A phenylalanine at the end of a helix marks the binding site on YfcG, a bacterial disulfide-bond oxidoreductase. It shares the site with a tryptophan, a run of leucines and several basic residues, and the design facing them is a helical minibinder of 63 residues. All structures here are models, and every effect on binding is a computed estimate that no experiment has tested.

Target sequence: MMKLYFDPQSRSQVAKWMLDEAGVDYEIVPTLIREKAHKKPDYLKINPAGKLPALVDGRTRVFENAAICMYVAEKFPQARLAPSVGSPDRGRYLSLMVYSTAQLEPSMGDSLLGLHSNNSARGWTHFEQAKDAVERELGYGPYLFGAQFTAADVMIGSMFIWHRAFGGRSNRPKIDAYIDRLQARPKGMKFG

Starting binder: MRTLFELLDTMPDEDKQLFARLAEVVFDDGDDSSPDALALRAKHNISREELRANADSLMYYRN

Structure prediction before any mutation:
Amino acid sequence: MMKLYFDPQSRSQVAKWMLDEAGVDYEIVPTLIREKAHKKPDYLKINPAGKLPALVDGRTRVFENAAICMYVAEKFPQARLAPSVGSPDRGRYLSLMVYSTAQLEPSMGDSLLGLHSNNSARGWTHFEQAKDAVERELGYGPYLFGAQFTAADVMIGSMFIWHRAFGGRSNRPKIDAYIDRLQARPKGMKFG
Amino acid sequence: MRTLFELLDTMPDEDKQLFARLAEVVFDDGDDSSPDALALRAKHNISREELRANADSLMYYRN
């Protein structure tokens, strides 16, 4: 049985969303931030970053939400949560999975804290440009890959859902409508 | 009470960054009475409850 190290008040909700969309069985292992469970030596052996989530599948350890989502999509191809290897969409899918953590999340964090200056040591964009890119890749929708909901929607969508849950505003009606569609899914993240 | 993003949007950038540093200390019943915390609260009309709730929110948002 796959084990998800999870605190409901954390980004581990993203991995839970992916597992629920895949329709697979898994066990919740409570790992509460208030108890500093994510910083204890036994947990650090699973996820050396000391962050949530982590997934354990037999002898396999997976940490980072994007990696967990890709792992689940590949393990359960019948759930059709990723473009198949070799399809024309596979490359853009990989790009969006990485974009979510390498460009969108850090630019959103910069926007939150007023860290808008271009530091030449930074390798990521500004939040406004990240939103532009997401809108372009969404196109007519309803999801990033048309009618096929994928792990890319889980990763990109969850960043905006989490942002909104803490009072953030996209200021983009197209993104807001997309988030509403994602939260309306039976298995979708239900924050706020 | 304002949400995390609503509160931070009322502050100049340097105060947002001060708030982020204070949140590390205030989180989970930590010390909310340092001179910096009191000054930030006075400057931006932030109740003790609002400071504590949003310090917790920032720490959860990051995790």

That phenylalanine is the target's Phe166. In the starting model, binder Leu4 and Phe5 meet it from the first helix, and binder Ser57, Tyr60 and Tyr61 from the fourth. The binder's second helix runs past target Leu113, and its C-terminus lies against target Arg11 and Ile33. Each mutation is made in the running best, initially the starting binder, and the mutant is compared with it.

A20I enlarges a second-helix alanine that rests against target Leu113. Engineered into the running best, the mutation is predicted to preserve binding. Ile20 touches the same leucine, while binder Gln17 loses its hydrogen bond to that leucine's backbone. The added bulk finds no new partner, and the alanine stays.

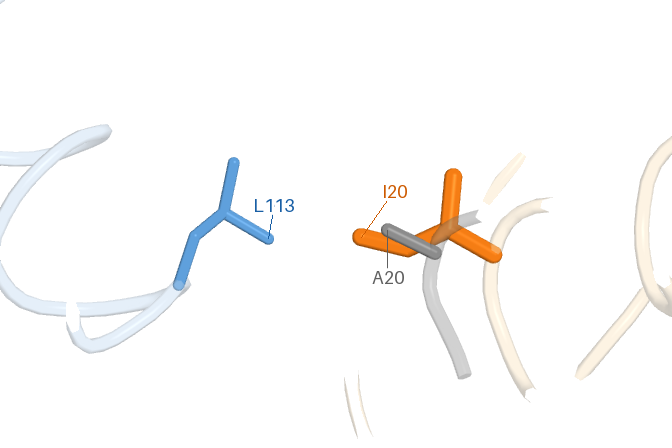
A20I beside target Leu113, with the old side chain in gray, the new one in orange and target residues in blue. Here and below, any dashes link polar atoms that lie close in one sampled model; some don't hold up in repeat predictions, and the text doesn't count them.

A20Y puts an aromatic ring on the same contact with target Leu113. With this mutation, the modeled binder ends up binding about as well as before. Tyr20 still meets only Leu113, and elsewhere binder Tyr61 gains a hydrogen bond to target His163, with no evident benefit. The running best is unchanged.

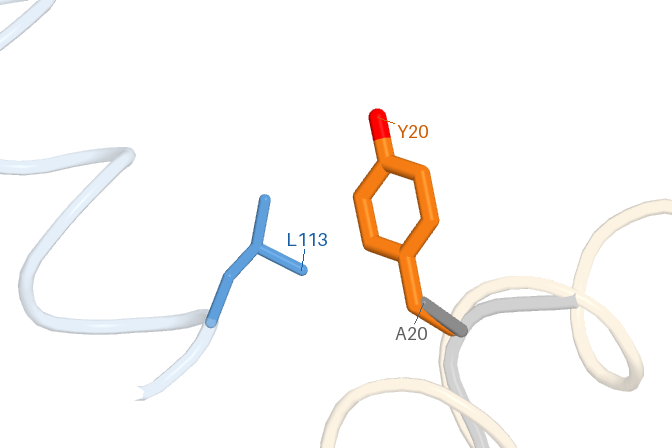
A20Y next to target Leu113.

D56E lengthens a fourth-helix aspartate that forms a salt bridge with target Arg34. In its presence, computed binding appears unaffected. Glu56 keeps the bridge, and binder Asp13 picks up a hydrogen bond to target His116. The flexible arginine can probably accommodate either length of acid. Asp56 is retained.

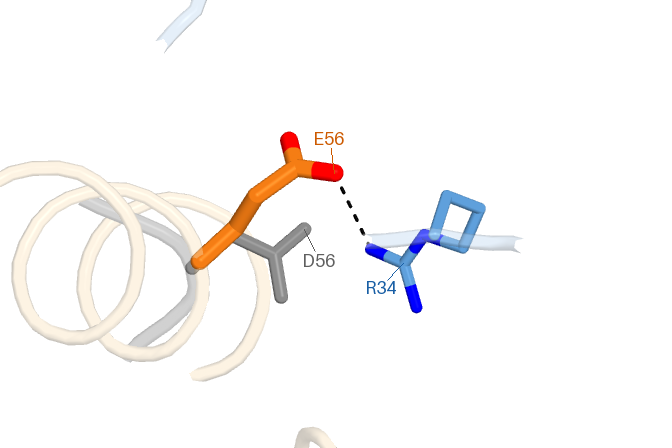
D56E with target Arg34.

L8Y replaces a first-helix leucine that leans on target Leu112. Predicted effect on binding: essentially none. Tyr8 keeps that contact, and binder Tyr61 gains a hydrogen bond to target His163. Against this, the binder loses Leu4's contact and Phe5's backbone hydrogen bond with target Phe166, along with Ala20's contact with target Leu113. Gains and losses may cancel, and the mutation is not kept.

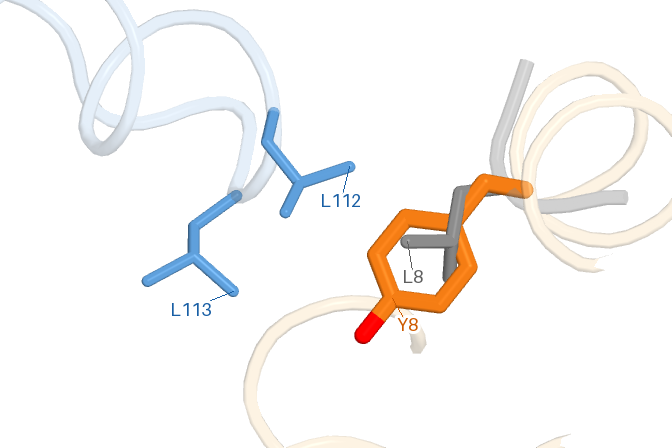
L8Y near target Leu112 and Leu113.

N63E changes the binder's C-terminal asparagine, which touches target Ile33 and shares a backbone hydrogen bond with target Arg11. Here the mutation sharply lowers predicted binding. The mutant cannot be placed reliably on the target, so there are no trustworthy contacts to explain the drop. A longer, charged side chain may fit poorly, even with basic target residues nearby. Asn63 stays.

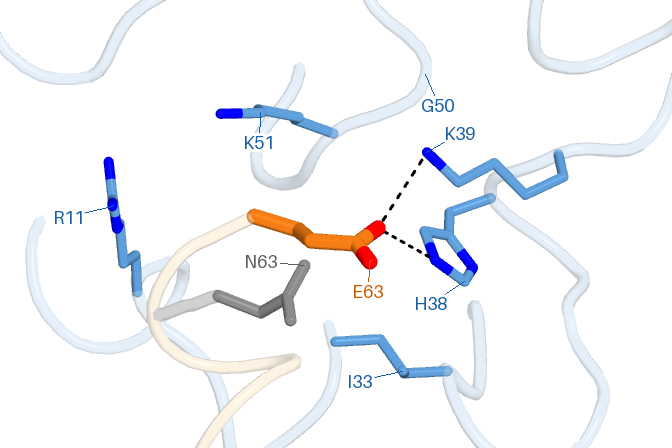
N63E among target Arg11, Ile33, His38 and Lys51.

A20R brings a long, positive side chain to the alanine beside target Leu113. Built into the running best, it preserves binding in the model. Arg20 lies against the leucine just as alanine, isoleucine and tyrosine do, which suggests a rim position with room to spare. The mutation is set aside.

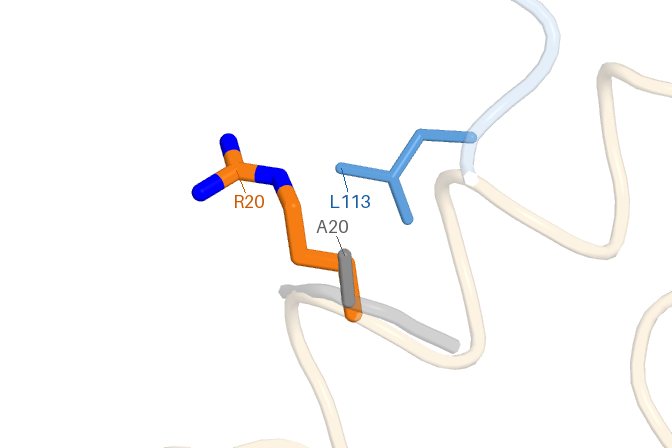
A20R alongside target Leu113.

N63V puts a branched, nonpolar residue in place of the terminal asparagine that meets target Arg11 and Ile33. As for this mutant, it ends up binding worse by prediction and is dropped. Val63 keeps both the backbone hydrogen bond and the Ile33 contact. Binder Ala20 parts from target Leu113, but that also happens harmlessly in L8Y, so the contacts do not explain the result. Together with N63E, it suggests that a small, neutral, polar side chain suits this spot.

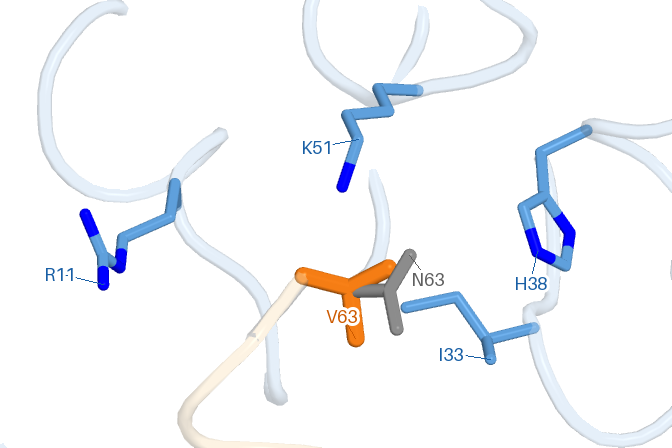
N63V with target Arg11, Ile33, His38 and Lys51.

L8A trims the leucine that touches target Leu112 down to a methyl group. In its presence, predicted binding appears enhanced. Ala8 only grazes Leu112, but binder Leu4 now reaches that residue, while binder Ala20 loses target Leu113. Removing bulk may let the first helix settle in a way that neither leucine nor tyrosine allows. This mutant becomes the running best.

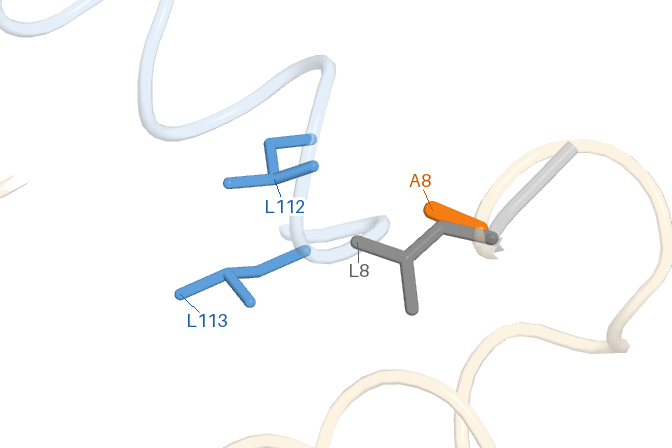
L8A near target Leu112 and Leu113.

D28E extends a second-helix aspartate that is only just in reach of target Lys36. The computed verdict: no effect. Glu28 forms a salt bridge with the lysine, but an exposed ion pair often gives back little more than it costs in lost hydration and mobility, which may be the case here. Asp28 remains.

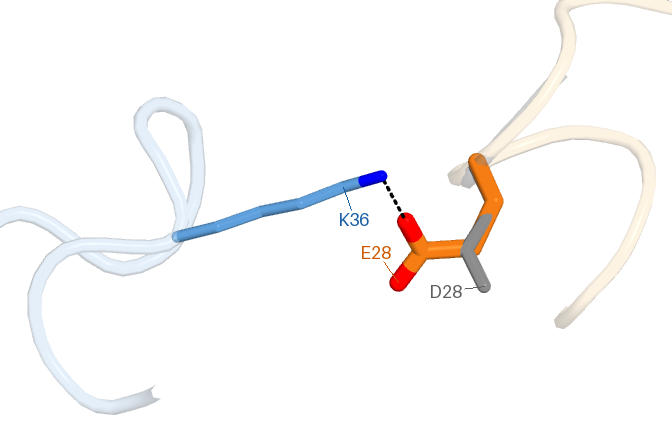
D28E with target Lys36.

R62F replaces a fourth-helix arginine whose link to the target is a backbone hydrogen bond with Lys51. Here the mutation raises predicted binding. Phe62 keeps that bond and lays its ring against target Gly109, Leu112 and Leu113. Glycine leaves a hollow on a helix surface, and a flat, nonpolar ring probably suits this leucine-edged hollow better than a charged group does. R62F joins L8A in the running best.

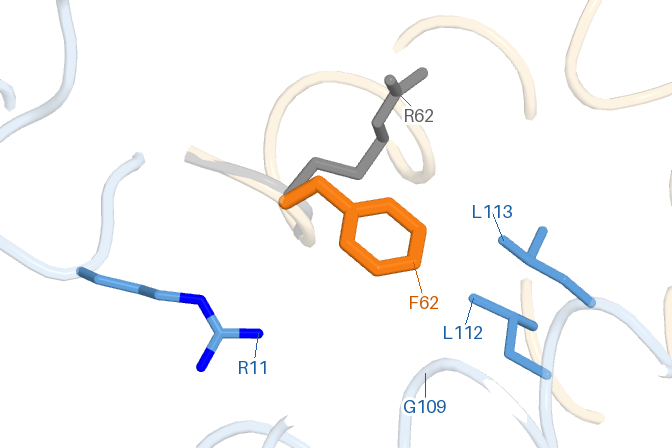
R62F with target Arg11, Gly109, Leu112 and Leu113.

F5V shrinks a first-helix phenylalanine that contacts target Leu112, His163, Phe166, Gly167 and Gly168 and shares a backbone hydrogen bond with Phe166. Engineered into the running best, it is predicted to loosen binding greatly. Val5 loses His163, Gly168 and the hydrogen bond. Binder Leu4 also comes off target Leu112 and Phe166, and binder Thr3 off target Gly167. Thr3 bonds to the backbone of Phe166 instead, and binder Lys16 touches target Gly114, but these do not compensate. The ring likely seats the binder's whole N-terminal segment, and Phe5 is kept.

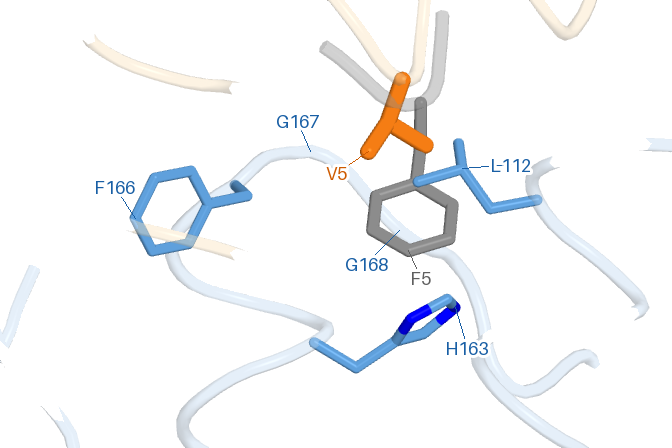
F5V among target Leu112, His163, Phe166, Gly167 and Gly168.

K16R exchanges one positive residue for another where the second helix touches target Leu113. As for predicted binding, it ends up about where it was. Arg16 holds the leucine contact and adds a hydrogen bond to the backbone of target Ser111, perhaps merely replacing one made by water. Lys16 stays.

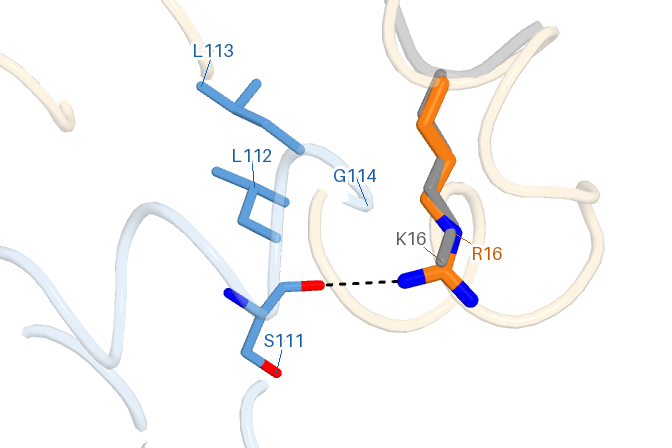
K16R beside target Ser111, Leu112, Leu113 and Gly114.

Y60R removes a fourth-helix ring that lies against target Gln9, Ile33 and Phe166. In the presence of this mutation, modeled binding appears unaffected. Arg60 keeps Gln9 and Phe166 but not Ile33, and binder Tyr61 now touches and hydrogen-bonds to target His163. Binder Thr3 leaves target Gly167, and backbone hydrogen bonds vanish between binder Phe5 and target Phe166 and between binder Phe27 and target Arg34. Arginine's long stem may stand in for part of the ring, with the His163 contacts offsetting the losses. Tyr60 is retained.

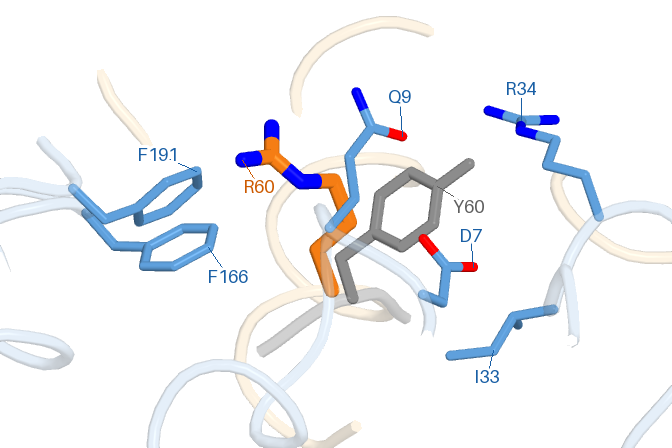
Y60R with target Gln9, Ile33, Arg34 and Phe166.

F62L substitutes a smaller, aliphatic side chain for the ring on target Gly109, Leu112 and Leu113. Predicted effect on binding: unfavorable. Leu62 keeps the backbone hydrogen bond to target Lys51 but, like the original arginine, misses the nonpolar patch. Hydrophobicity alone seems insufficient without the ring's reach and flat face, so Phe62 stays.

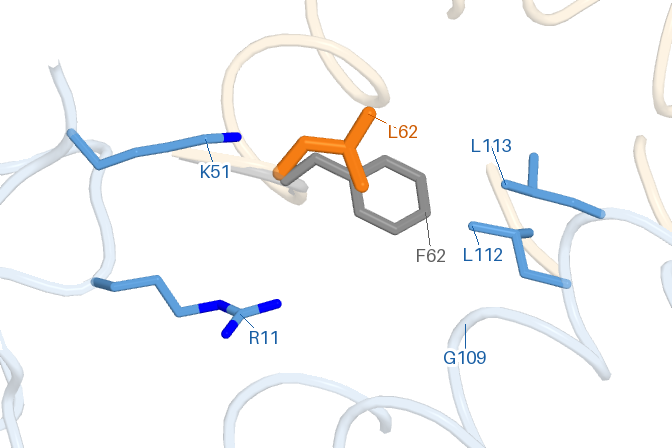
F62L with target Arg11, Lys51, Gly109, Leu112 and Leu113.

Y61H alters the neighboring tyrosine, which nestles against target Leu112, Trp162 and Phe166 while its backbone hydrogen-bonds to target Arg11 and Trp162. Here the mutation lowers computed binding steeply. His61 keeps the backbone bonds and the aromatic neighbors but no longer reaches Leu112. A smaller, more polar ring probably underfills this hydrophobic pocket and is costlier to bury. The running best keeps Tyr61.

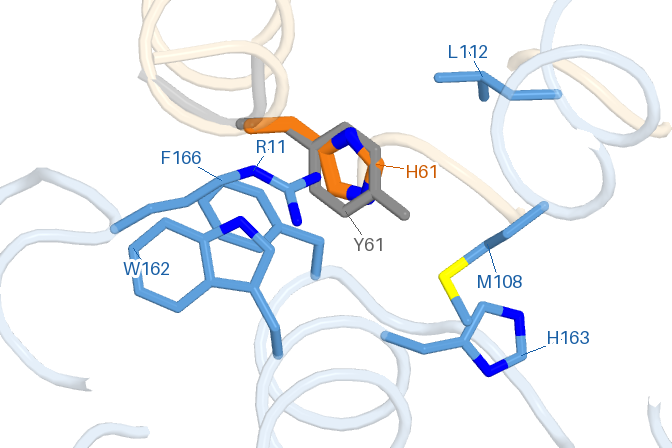
Y61H among target Arg11, Met108, Leu112, Trp162, His163 and Phe166.

T3K lengthens a threonine in the binder's N-terminal loop that touches target Gly167. Introduced into the running best, it is predicted to tighten binding. Lys3 lies across both Phe166 and Gly167 of the target, and binder Glu6 now meets Gly167 too, although binder Tyr60 loses Phe166. No salt bridge appears, so the gain plausibly comes from lysine's long hydrocarbon stem covering the end of the target helix. T3K is carried forward.

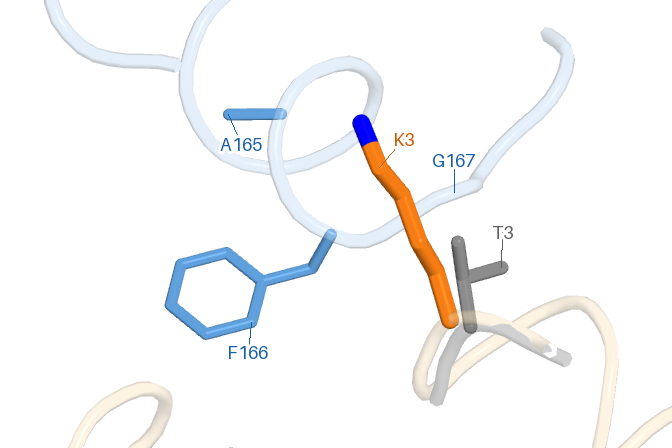
T3K beside target Ala165, Phe166 and Gly167.

The best design overall carries T3K, L8A and R62F. It is predicted to bind far better than the starting binder, and its interface is modeled with confidence.

Final binder: MRKLFELADTMPDEDKQLFARLAEVVFDDGDDSSPDALALRAKHNISREELRANADSLMYYFN

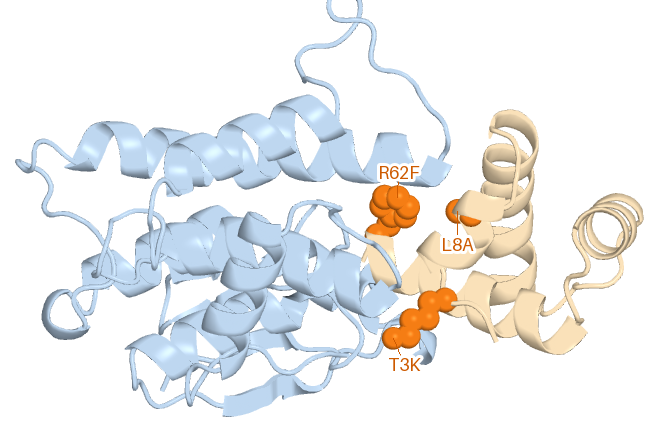
The whole final complex, with the target in pale blue, the binder in pale orange and the side chains that differ from the start as orange spheres.

Against this target, the predictions favor aromatic side chains on the nonpolar surface around its Leu112 and Phe166. The binder does best with phenylalanine at position 5 reaching toward target His163 and Gly168, tyrosine at 61 spanning target Leu112, Trp162 and Phe166, and phenylalanine at 62 covering target Gly109 and the adjacent leucines. Around these anchors, the models prefer a long side chain such as lysine at binder position 3, a small one at 8, and asparagine at 63.

The changes to avoid, by the same predictions, are smaller side chains at the aromatic anchors and glutamate or valine at the C-terminus. Binder positions 16, 20, 28, 56 and 60 tolerate the substitutions tried, though the acids facing target Lys36 and Arg34 are only ever exchanged for other acids. Extra bulk, a hydrogen bond or a salt bridge at these tolerant positions is expected to add little next to a close fit on the hydrophobic center.